The starting design is an antibody Fv, modelled against a heavy-metal-associated domain-containing protein from Eubacteriales (the sequence may be just one domain of it).

Target: MHRVHYRIDGLINNHSKTHLKNALNKIQGVKMVNVDLERGSVEVGFDESTNATQIKNTITDTGFTILDG

Starting design: VH: QVQLVQSGAEVKKPGASVKVSCKASGYTFTRSNIHWVRQAPGQGLEWMGTIAGRSGKTNYAQKFQGRVSMTRDTSTSTVYMELSSLRYEDTAVYYCARYTSEKVKVGGRYVLEEKTYWGQGTLVTVSS VL: QSVLTQPASVSGSPGQSITISCTGTSSDVELFDFASWYQQHPGKAPKLMIYEVSKRPSGVSSRFSGSKSGNTASLTISGLQAEDEADYYCFSFDGPNRLVFGGGTKLTVL

Modelled complex:
């Protein structure tokens, strides 16, 4: 199980949280998506079916900005 | 305590530009987005776009793409909306608004509740 | 490019219940799971009455309730009062931090 953690600009309400979780959960190999609205962060657990690059691309393609991580 | 205070009313000629400010206080500016919504006399609410407080990333409604520019200054906690090539139909009240999740205390427990905060509105009149 | 359609007006008598509909043209489930309602009195900024279909913010009367079925969200006001006379807008999100508003409904209390 691999994990990545990103600080995200645009995570400010329940809709943005749900929208991001739904987009990430569609990726084959994603096993866990944990969004923290208060911190503005997401943690993603994934297996060998995907990789960090695909996860980052999905975050940005969905309309969010990765701040660091 | 959250406040959005907008700049004063403006009268502009067709073809000019207007820049409306919205100063935010009472929350962490970089943890929130500001929406701009206008309302022409006797008409409904119209979303113009949104700007992120931290990154400055914008999302504009298609109708305003190319005419609207939203910026922010994190040091003064202020967002700006500039609308160019003004037309008579741009006469409206322009609002800045914040829509966010906040912890509120309900029955001795904290729950997340969606909250909205609106500026007082800025009348922009386009006339010859 | 989502569109939310509301009736232009509705009316009711004090003490009655009324329902305002908000129908979308999108199949986007998130649009209708996050259907929300503003109340706006003349000359004032909108006030959030319902969010996420049926949730009421603190300080909003329980006379206001929300529901959805398929592509239609509904706002119901029970025990109608004169001060409920206002414009009502449904809205939701058409993408992260993108708003979409219905055209608004004028409620008249007779």
């Amino acid at each position: 199980m691999h994990r990545v953690h990103y600080r995200i600009d645009g995570l400010i309400n329940n809709h943005s949280k749900t929208h991001l979780k739904n987009a990430l959960n569609k990726i084959q190999g994603v096993k866990m998506v944990n969004v923290d609205l208060e911190r503005g962060s997401v943690e993603v657990g994934f297996d060998e079916s995907t990789n960090a690059t695909q996860i980052k691309n999905t975050i940005t393609d969905t309309g969010f900005t990765i701040l660091d991580g | 305590q959250v406040q959005l205070v907008q700049s004063g009313a403006e009268v502009k000629k067709p073809g000019a530009s207007v820049k409306v400010s919205c100063k935010a206080s009472g929350y962490t500016f970089t943890r929130s987005n500001i929406h701009w919504v206008r309302q022409a006399p006797g008409q409904g609410l119209e979303w113009m776009g949104t700007i992120a407080g931290r990154s400055g990333k914008t999302n504009y409604a298609q109708k305003f793409q190319g005419r609207v520019s939203m910026t922010r200054d994190t040091s003064t906690s202020t967002v700006y909306m500039e609308l160019s090539s003004l037309r008579y139909e741009d006469t409206a009240v322009y609002y800045c608004a914040r829509y966010t999740s906040e912890k509120v205390k309900v029955g001795g427990r904290y729950v997340l509740e969606e909250k909205t905060y609106w500026g007082q509105g800025t009348l922009v009149t386009v006339s010859s | 490019q989502s569109v939310l359609t509301q009736p232009a007006s509705v009316s009711g008598s004090p003490g009655q219940s009324i329902t305002i509909s908000c129908t979308g043209t999108s199949s986007d489930v998130e649009l209708f799971d996050f259907a929300s309602w503003y109340q706006q009195h003349p000359g004032k900024a909108p006030k959030l009455m319902i969010y996420e279909v049926s949730k009421r913010p603190s300080g909003v009367s329980s006379r206001f309730s929300g529901s959805k079925s398929g592509n239609t969200a509904s706002l119901t006001i029970s025990g109608l009062q004169a001060e409920d006379e206002a414009d009502y807008y449904c809205f939701s999100f058409d993408g992260p931090n993108r708003l979409v508003f219905g055209g608004g409904t004028k409620l008249t209390v007779l």

H: and L: mark the binder's heavy and light chains, and target residues have no prefix. Numbering runs sequentially along each chain. All structures and binding changes here are computed predictions, not measurements.

The heavy chain lies along the target's loops: H:Ser55 hydrogen-bonds to Asp9, H:Ser101 pairs backbones with Ile12, and H:Lys103 forms a salt bridge with Glu38. The light chain covers the helix bearing Asn14, His15, Thr18 and His19. Each trial modifies the best design so far, the incumbent.

## Trial 1: H:Y99I and L:F93Y

H:Tyr99 rests against Asn13, and L:Phe93 against His15. Which way does predicted affinity move with H:Y99I and L:F93Y?

Upward, and this becomes the incumbent. L:Tyr93 keeps the His15 contact and hydrogen-bonds to Asn13, as H:Glu114 now does too. H:Ile99 only grazes the target, and some hydrogen bonds elsewhere go. Better polar partners for Asn13's amide may explain the gain, though neither swap is tested alone.

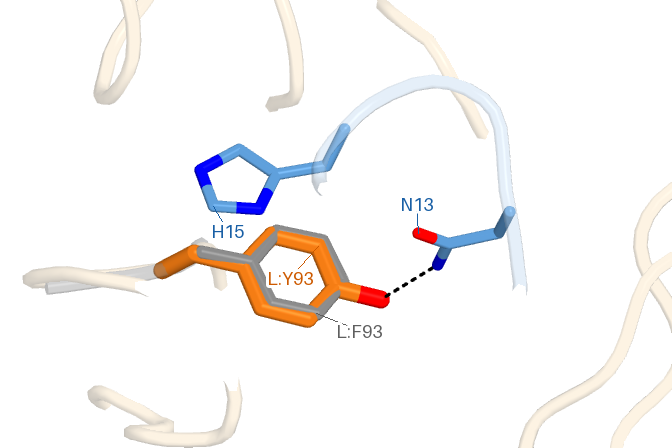
L:F93Y beside Asn13 and His15, with the old side chain gray, the new one orange and target residues blue. Only one of the repeated predictions is pictured each time, with dashes for its possible hydrogen bonds; only those that persist from model to model count as bonds in the text.

## Trial 2: H:I99R and L:P96S

H:Ile99 brushes Ile12 and Asn13, while L:Pro96 lies against His19 and Phe64. Should H:I99R with L:P96S be considered a downgrade?

Yes, a large predicted one, and the incumbent stays. The variant cannot be placed reliably, so contacts offer no explanation. Arginine may be too long and charged here, or the loop may miss proline's rigidity.

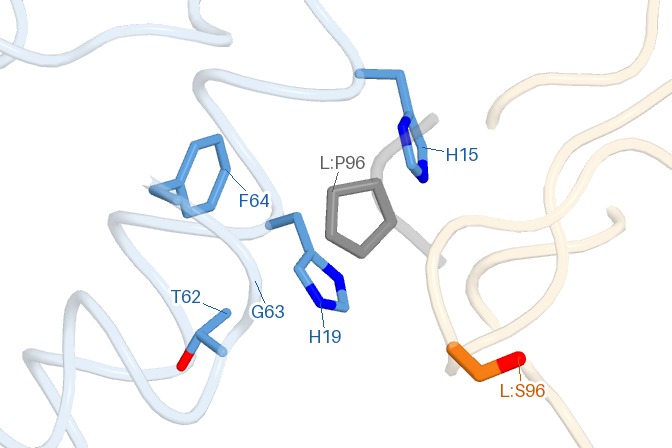
L:P96S near His19 and Phe64, with the variant laid onto the earlier design's pose.

## Trial 3: H:R54S and L:N97S

H:Arg54 leans on Leu67, and L:Asn97 just reaches Ile12. Do H:R54S and L:N97S make a better binder?

No, it is predicted to be about the same, and neither swap is kept. H:Ser54 still meets Leu67, while L:Ser97 has no lasting contact. Arginine's length and charge seem dispensable.

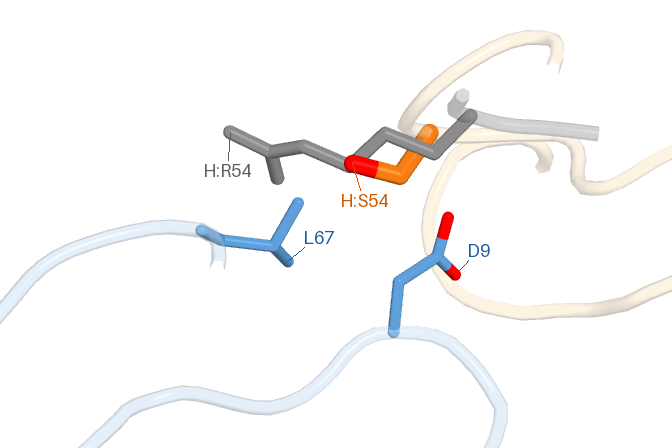
H:R54S beside Asp9 and Leu67.

## Trial 4: H:E114Q and L:E30D

H:Glu114 hydrogen-bonds to Asn13, and L:Glu30 to His15 and His19. How would you describe the impact of H:E114Q and L:E30D?

Strongly negative, by prediction, so both are dropped. H:Gln114 lets go of Asn13, and L:Asp30 bonds only to His19. The swaps look conservative, but one removes a charge and the other shortens a side chain. These bonds probably depend on glutamate's charge or reach.

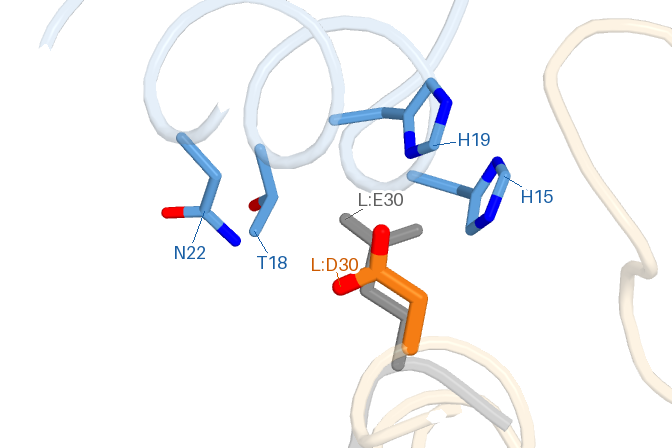
L:E30D facing His15 and His19.

## Trial 5: H:R54L and H:Y110K

H:Arg54 touches Leu67, while H:Tyr110 has no stable contact. Tighter or looser binding after H:R54L and H:Y110K?

Neither, really, in the prediction, and the incumbent holds. H:Leu54 preserves the Leu67 contact, and H:Lys110 stays clear of the target. A larger hydrophobic surface at H:54 apparently adds little.

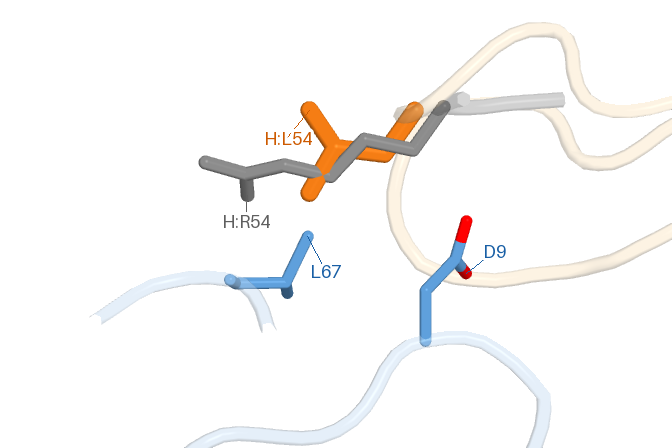
H:R54L next to Asp9 and Leu67.

## Trial 6: H:N33T, L:Y93L and L:P96A

H:Asn33 skims Gly10 and Ile12. L:Tyr93 engages Asn13 and His15, and L:Pro96 sits against His19 and Phe64. Would a variant with H:N33T, L:Y93L and L:P96A outcompete the incumbent?

No, it is expected to lose badly and is discarded. H:Thr33 gains a hydrogen bond to Asp9, but H:Ser55 loses its backbone bond there. L:Leu93 touches His15 and Ser16 yet cannot bond to Asn13, and L:Ala96 hardly reaches the target. The light-chain losses plausibly outweigh the gains.

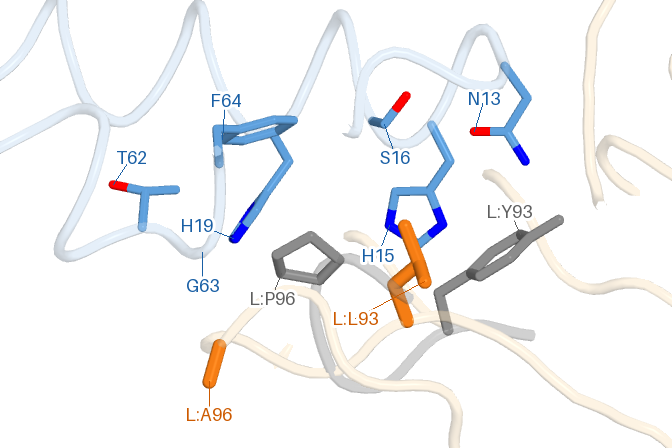
L:Y93L and L:P96A with Asn13, His15, His19 and Phe64.

## Trial 7: H:N33S and H:A52M

H:Asn33 lightly touches Gly10 and Ile12, and H:Ala52 lightly touches Asp9. Where does predicted affinity go with H:N33S and H:A52M?

Up, giving a new incumbent. H:Ser33 remains peripheral, while H:Met52 settles on Asp9 and Gly10. New hydrogen bonds link H:Arg54's backbone to Asp9 and L:Asn97 to Gly10's backbone. Glycine has no side chain, so flexible methionine may fill the space above it, perhaps helped by the smaller serine.

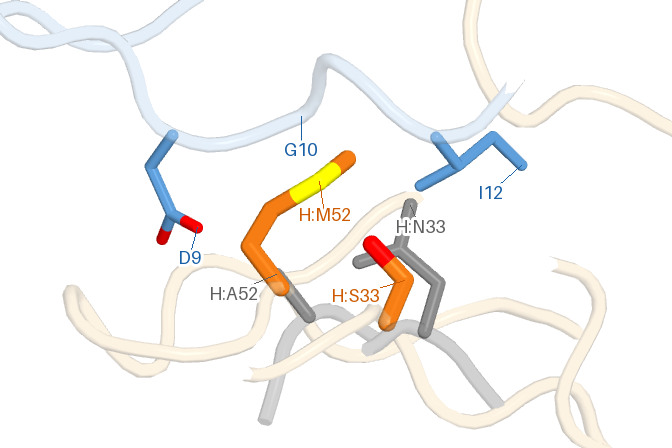
H:A52M and H:N33S by Asp9, Gly10 and Ile12.

## Trial 8: H:M52A and H:L112E

H:Met52 covers Asp9 and Gly10, and H:Leu112 grazes Leu37. Is H:M52A with H:L112E a step down?

Yes, the prediction is worse, so the incumbent remains. H:Ala52 scarcely reaches Asp9, H:Glu112 makes no consistent contact, and L:Asn97 loses its bond to Gly10. This supports a space-filling role for methionine, although the added charge may share the blame.

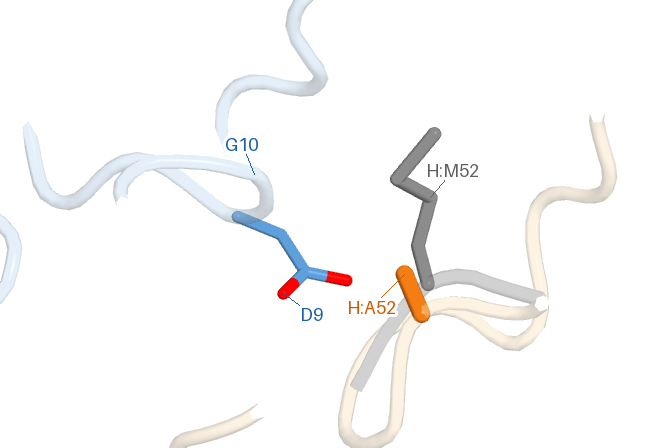
H:M52A at Asp9 and Gly10.

## Trial 9: L:Y93K and L:N97L

L:Tyr93 bonds to Asn13 and rests on His15, while L:Asn97 bonds to Gly10's backbone. Do L:Y93K and L:N97L improve the binder?

No, it is predicted to be far worse, and neither is retained. L:Lys93 stays on His15 and adds a backbone hydrogen bond there, but abandons Asn13. L:Leu97, lacking a polar group, merely brushes Gly63. Holding His15 apparently cannot make up for the lost bonds.

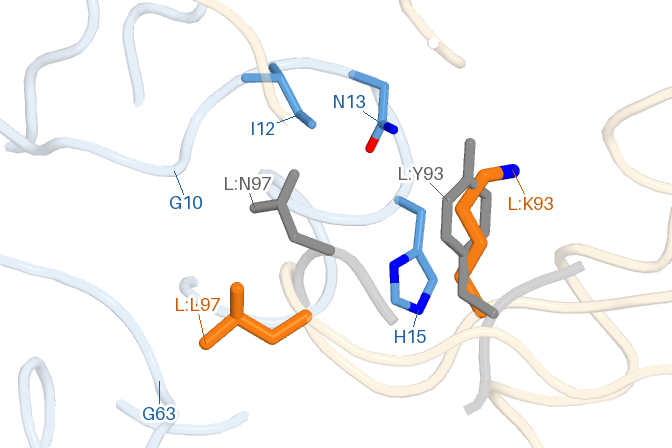
L:Y93K and L:N97L among Gly10, Asn13, His15 and Gly63.

## Trial 10: H:H35F, H:S101A and L:F34I

H:His35 just touches Ile12, H:Ser101 pairs with Ile12's backbone, and L:Phe34 spans Asn14, His15 and Thr18. What impact do H:H35F, H:S101A and L:F34I have?

A negative one, the prediction says, and the incumbent stands. H:Phe35 packs against Ile12, and H:Ala101 keeps the backbone pairing. However, L:Ile34 reaches only His15, and L:Glu30 loses its histidine bonds. A branched side chain probably covers this helix less well than a flat ring.

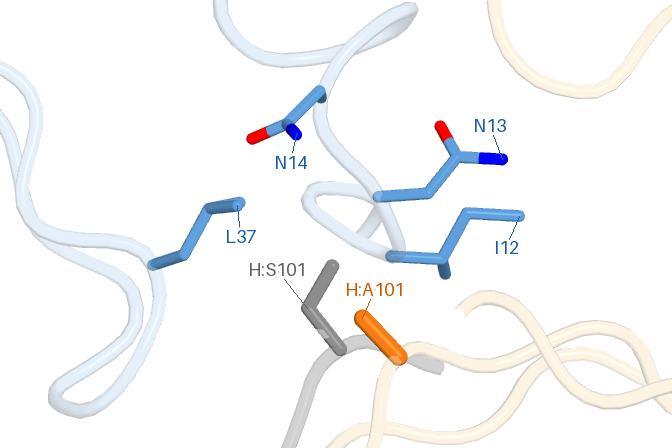
H:S101A near Ile12, Asn13 and Asn14.

## Trial 11: H:G53A, H:R54A and H:T116S

H:Gly53 skims Asp9. H:Arg54 bonds to Asp9 through its backbone and touches Leu67, while H:Thr116 has no regular contact. Tighter or looser after H:G53A, H:R54A and H:T116S?

Tighter, as modelled, and all three carry forward. H:Ala54 keeps those interactions and also nestles against Asp9, while the other positions remain marginal. Contacts explain little here. Since serine and leucine at H:54 brought no gain, removing arginine is unlikely to be the whole reason; replacing flexible glycine may steady the loop.

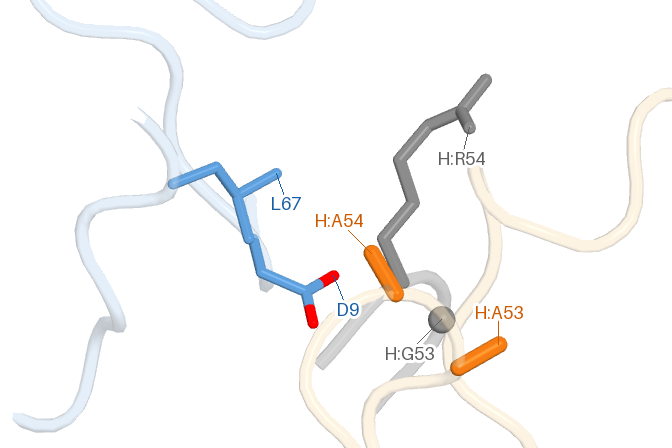
H:R54A and H:G53A beside Asp9 and Leu67.

## Trial 12: H:S33E, H:S116T and L:Y93L

H:Ser33 lies at the edge of Gly10 and Ile12, H:Ser116 is off the interface, and L:Tyr93 holds Asn13 and His15. Would H:S33E, H:S116T and L:Y93L together beat the incumbent?

No, the variant is predicted to lose heavily and is set aside. It has no dependable pose from which to read contacts. Leucine again removes the hydroxyl that served Asn13, and glutamate might be repelled by Asp9.

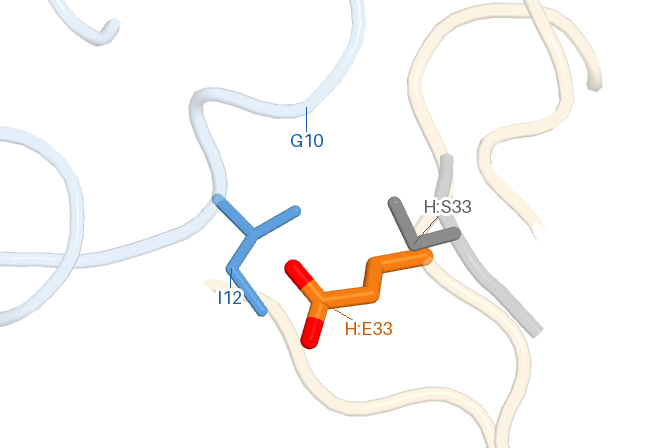
H:S33E near Gly10 and Ile12, with the variant laid onto the earlier design's pose.

## Trial 13: L:F34W and L:Y93R

L:Phe34 covers Asn14, His15 and Thr18, while L:Tyr93 links Asn13 and His15. Which direction does predicted affinity take with L:F34W and L:Y93R?

Sharply downward, leaving the incumbent in place. L:Trp34 covers the same residues, and L:Arg93 still touches His15. But Asn13 loses its bonds to L:93 and H:Glu114, and L:Glu30 releases His15. Losing tyrosine is the likelier cause, though tryptophan's bulk could contribute.

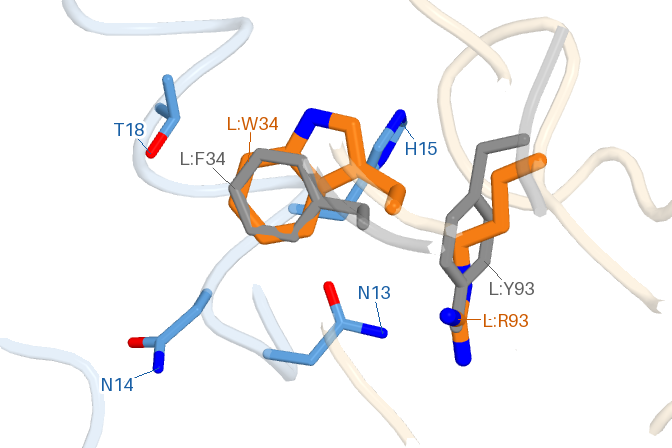
L:F34W and L:Y93R against Asn13, Asn14, His15 and Thr18.

## Trial 14: H:M52Q and L:F34Q

H:Met52 rests on Asp9 and Gly10, and L:Phe34 on Asn14, His15 and Thr18. Do H:M52Q and L:F34Q amount to a downgrade?

Yes, a predicted downgrade, and neither stays. H:Gln52 keeps its packing and adds hydrogen bonds to Thr65 and Gly63's backbone. L:Gln34 retains only His15, and L:Asn97 shifts from Gly10 to Gly63. The extra bonds seemingly fail to repay the lost aromatic cover.

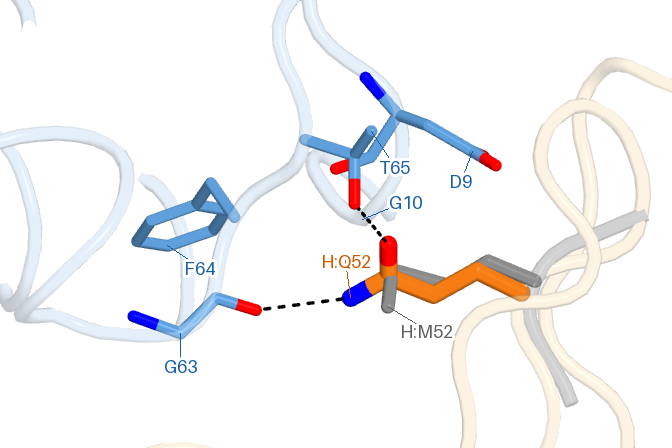
H:M52Q among Asp9, Gly10, Gly63 and Thr65.

## Trial 15: H:K103A and L:P96A

H:Lys103 forms the salt bridge with Glu38, and L:Pro96 fits against His19, Thr62 and Phe64. Do H:K103A and L:P96A yield a better binder?

No, a worse one by prediction, so the incumbent is unchanged. H:Ala103 cannot pair with Glu38's charge, and L:Ala96 has no persistent contact. Either loss could account for the decline.

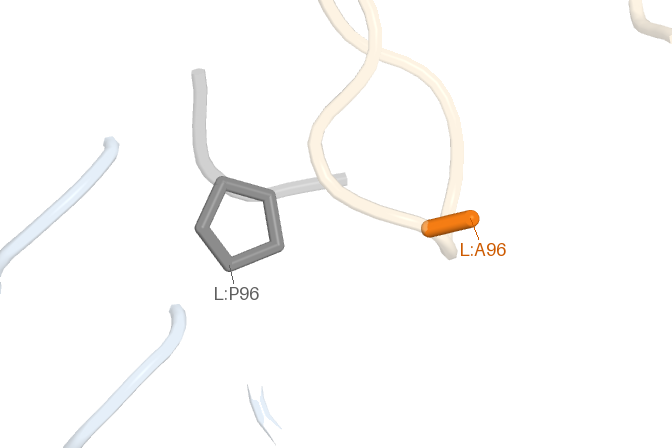
L:P96A, with the old binder laid onto the new pose and no target residue close enough to draw.

## What the target wants

The best design comes from trial 11 and carries H:N33S, H:A52M, H:G53A, H:R54A, H:Y99I, H:T116S and L:F93Y. It is predicted to bind far better than the start, with a confidently modelled interface.

Final design: VH: QVQLVQSGAEVKKPGASVKVSCKASGYTFTRSSIHWVRQAPGQGLEWMGTIMAASGKTNYAQKFQGRVSMTRDTSTSTVYMELSSLRYEDTAVYYCARITSEKVKVGGRYVLEEKSYWGQGTLVTVSS VL: QSVLTQPASVSGSPGQSITISCTGTSSDVELFDFASWYQQHPGKAPKLMIYEVSKRPSGVSSRFSGSKSGNTASLTISGLQAEDEADYYCFSYDGPNRLVFGGGTKLTVL

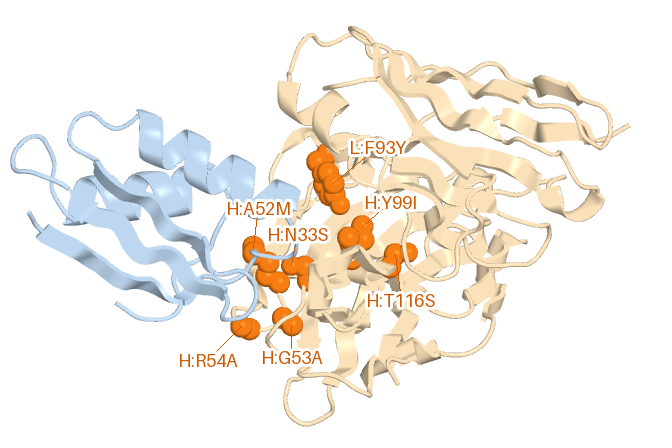
The final complex, with the target pale blue, the binder pale orange and side chains that differ from the start as orange spheres.

Because swaps came in groups, individual roles are inferred. Around Asn13 and the helix, the predictions favor tyrosine at L:93, glutamates at H:114 and L:30, phenylalanine at L:34 and proline at L:96. At the Asp9 loop, they favor methionine filling space at H:52, alanines at H:53 and H:54, and polar asparagine at L:97. H:Ser55, H:Ser101's backbone and H:Lys103 supply further links to Asp9, Ile12 and Glu38.

The predictions discourage leucine or positive side chains at L:93, nonaromatic residues at L:34, and shortening L:Glu30 or neutralizing H:Glu114. New charges at H:33 or H:99 also look risky. Above all, they disfavor giving up the hydrogen bonds to Asn13 or the packing along the helix for new contacts elsewhere.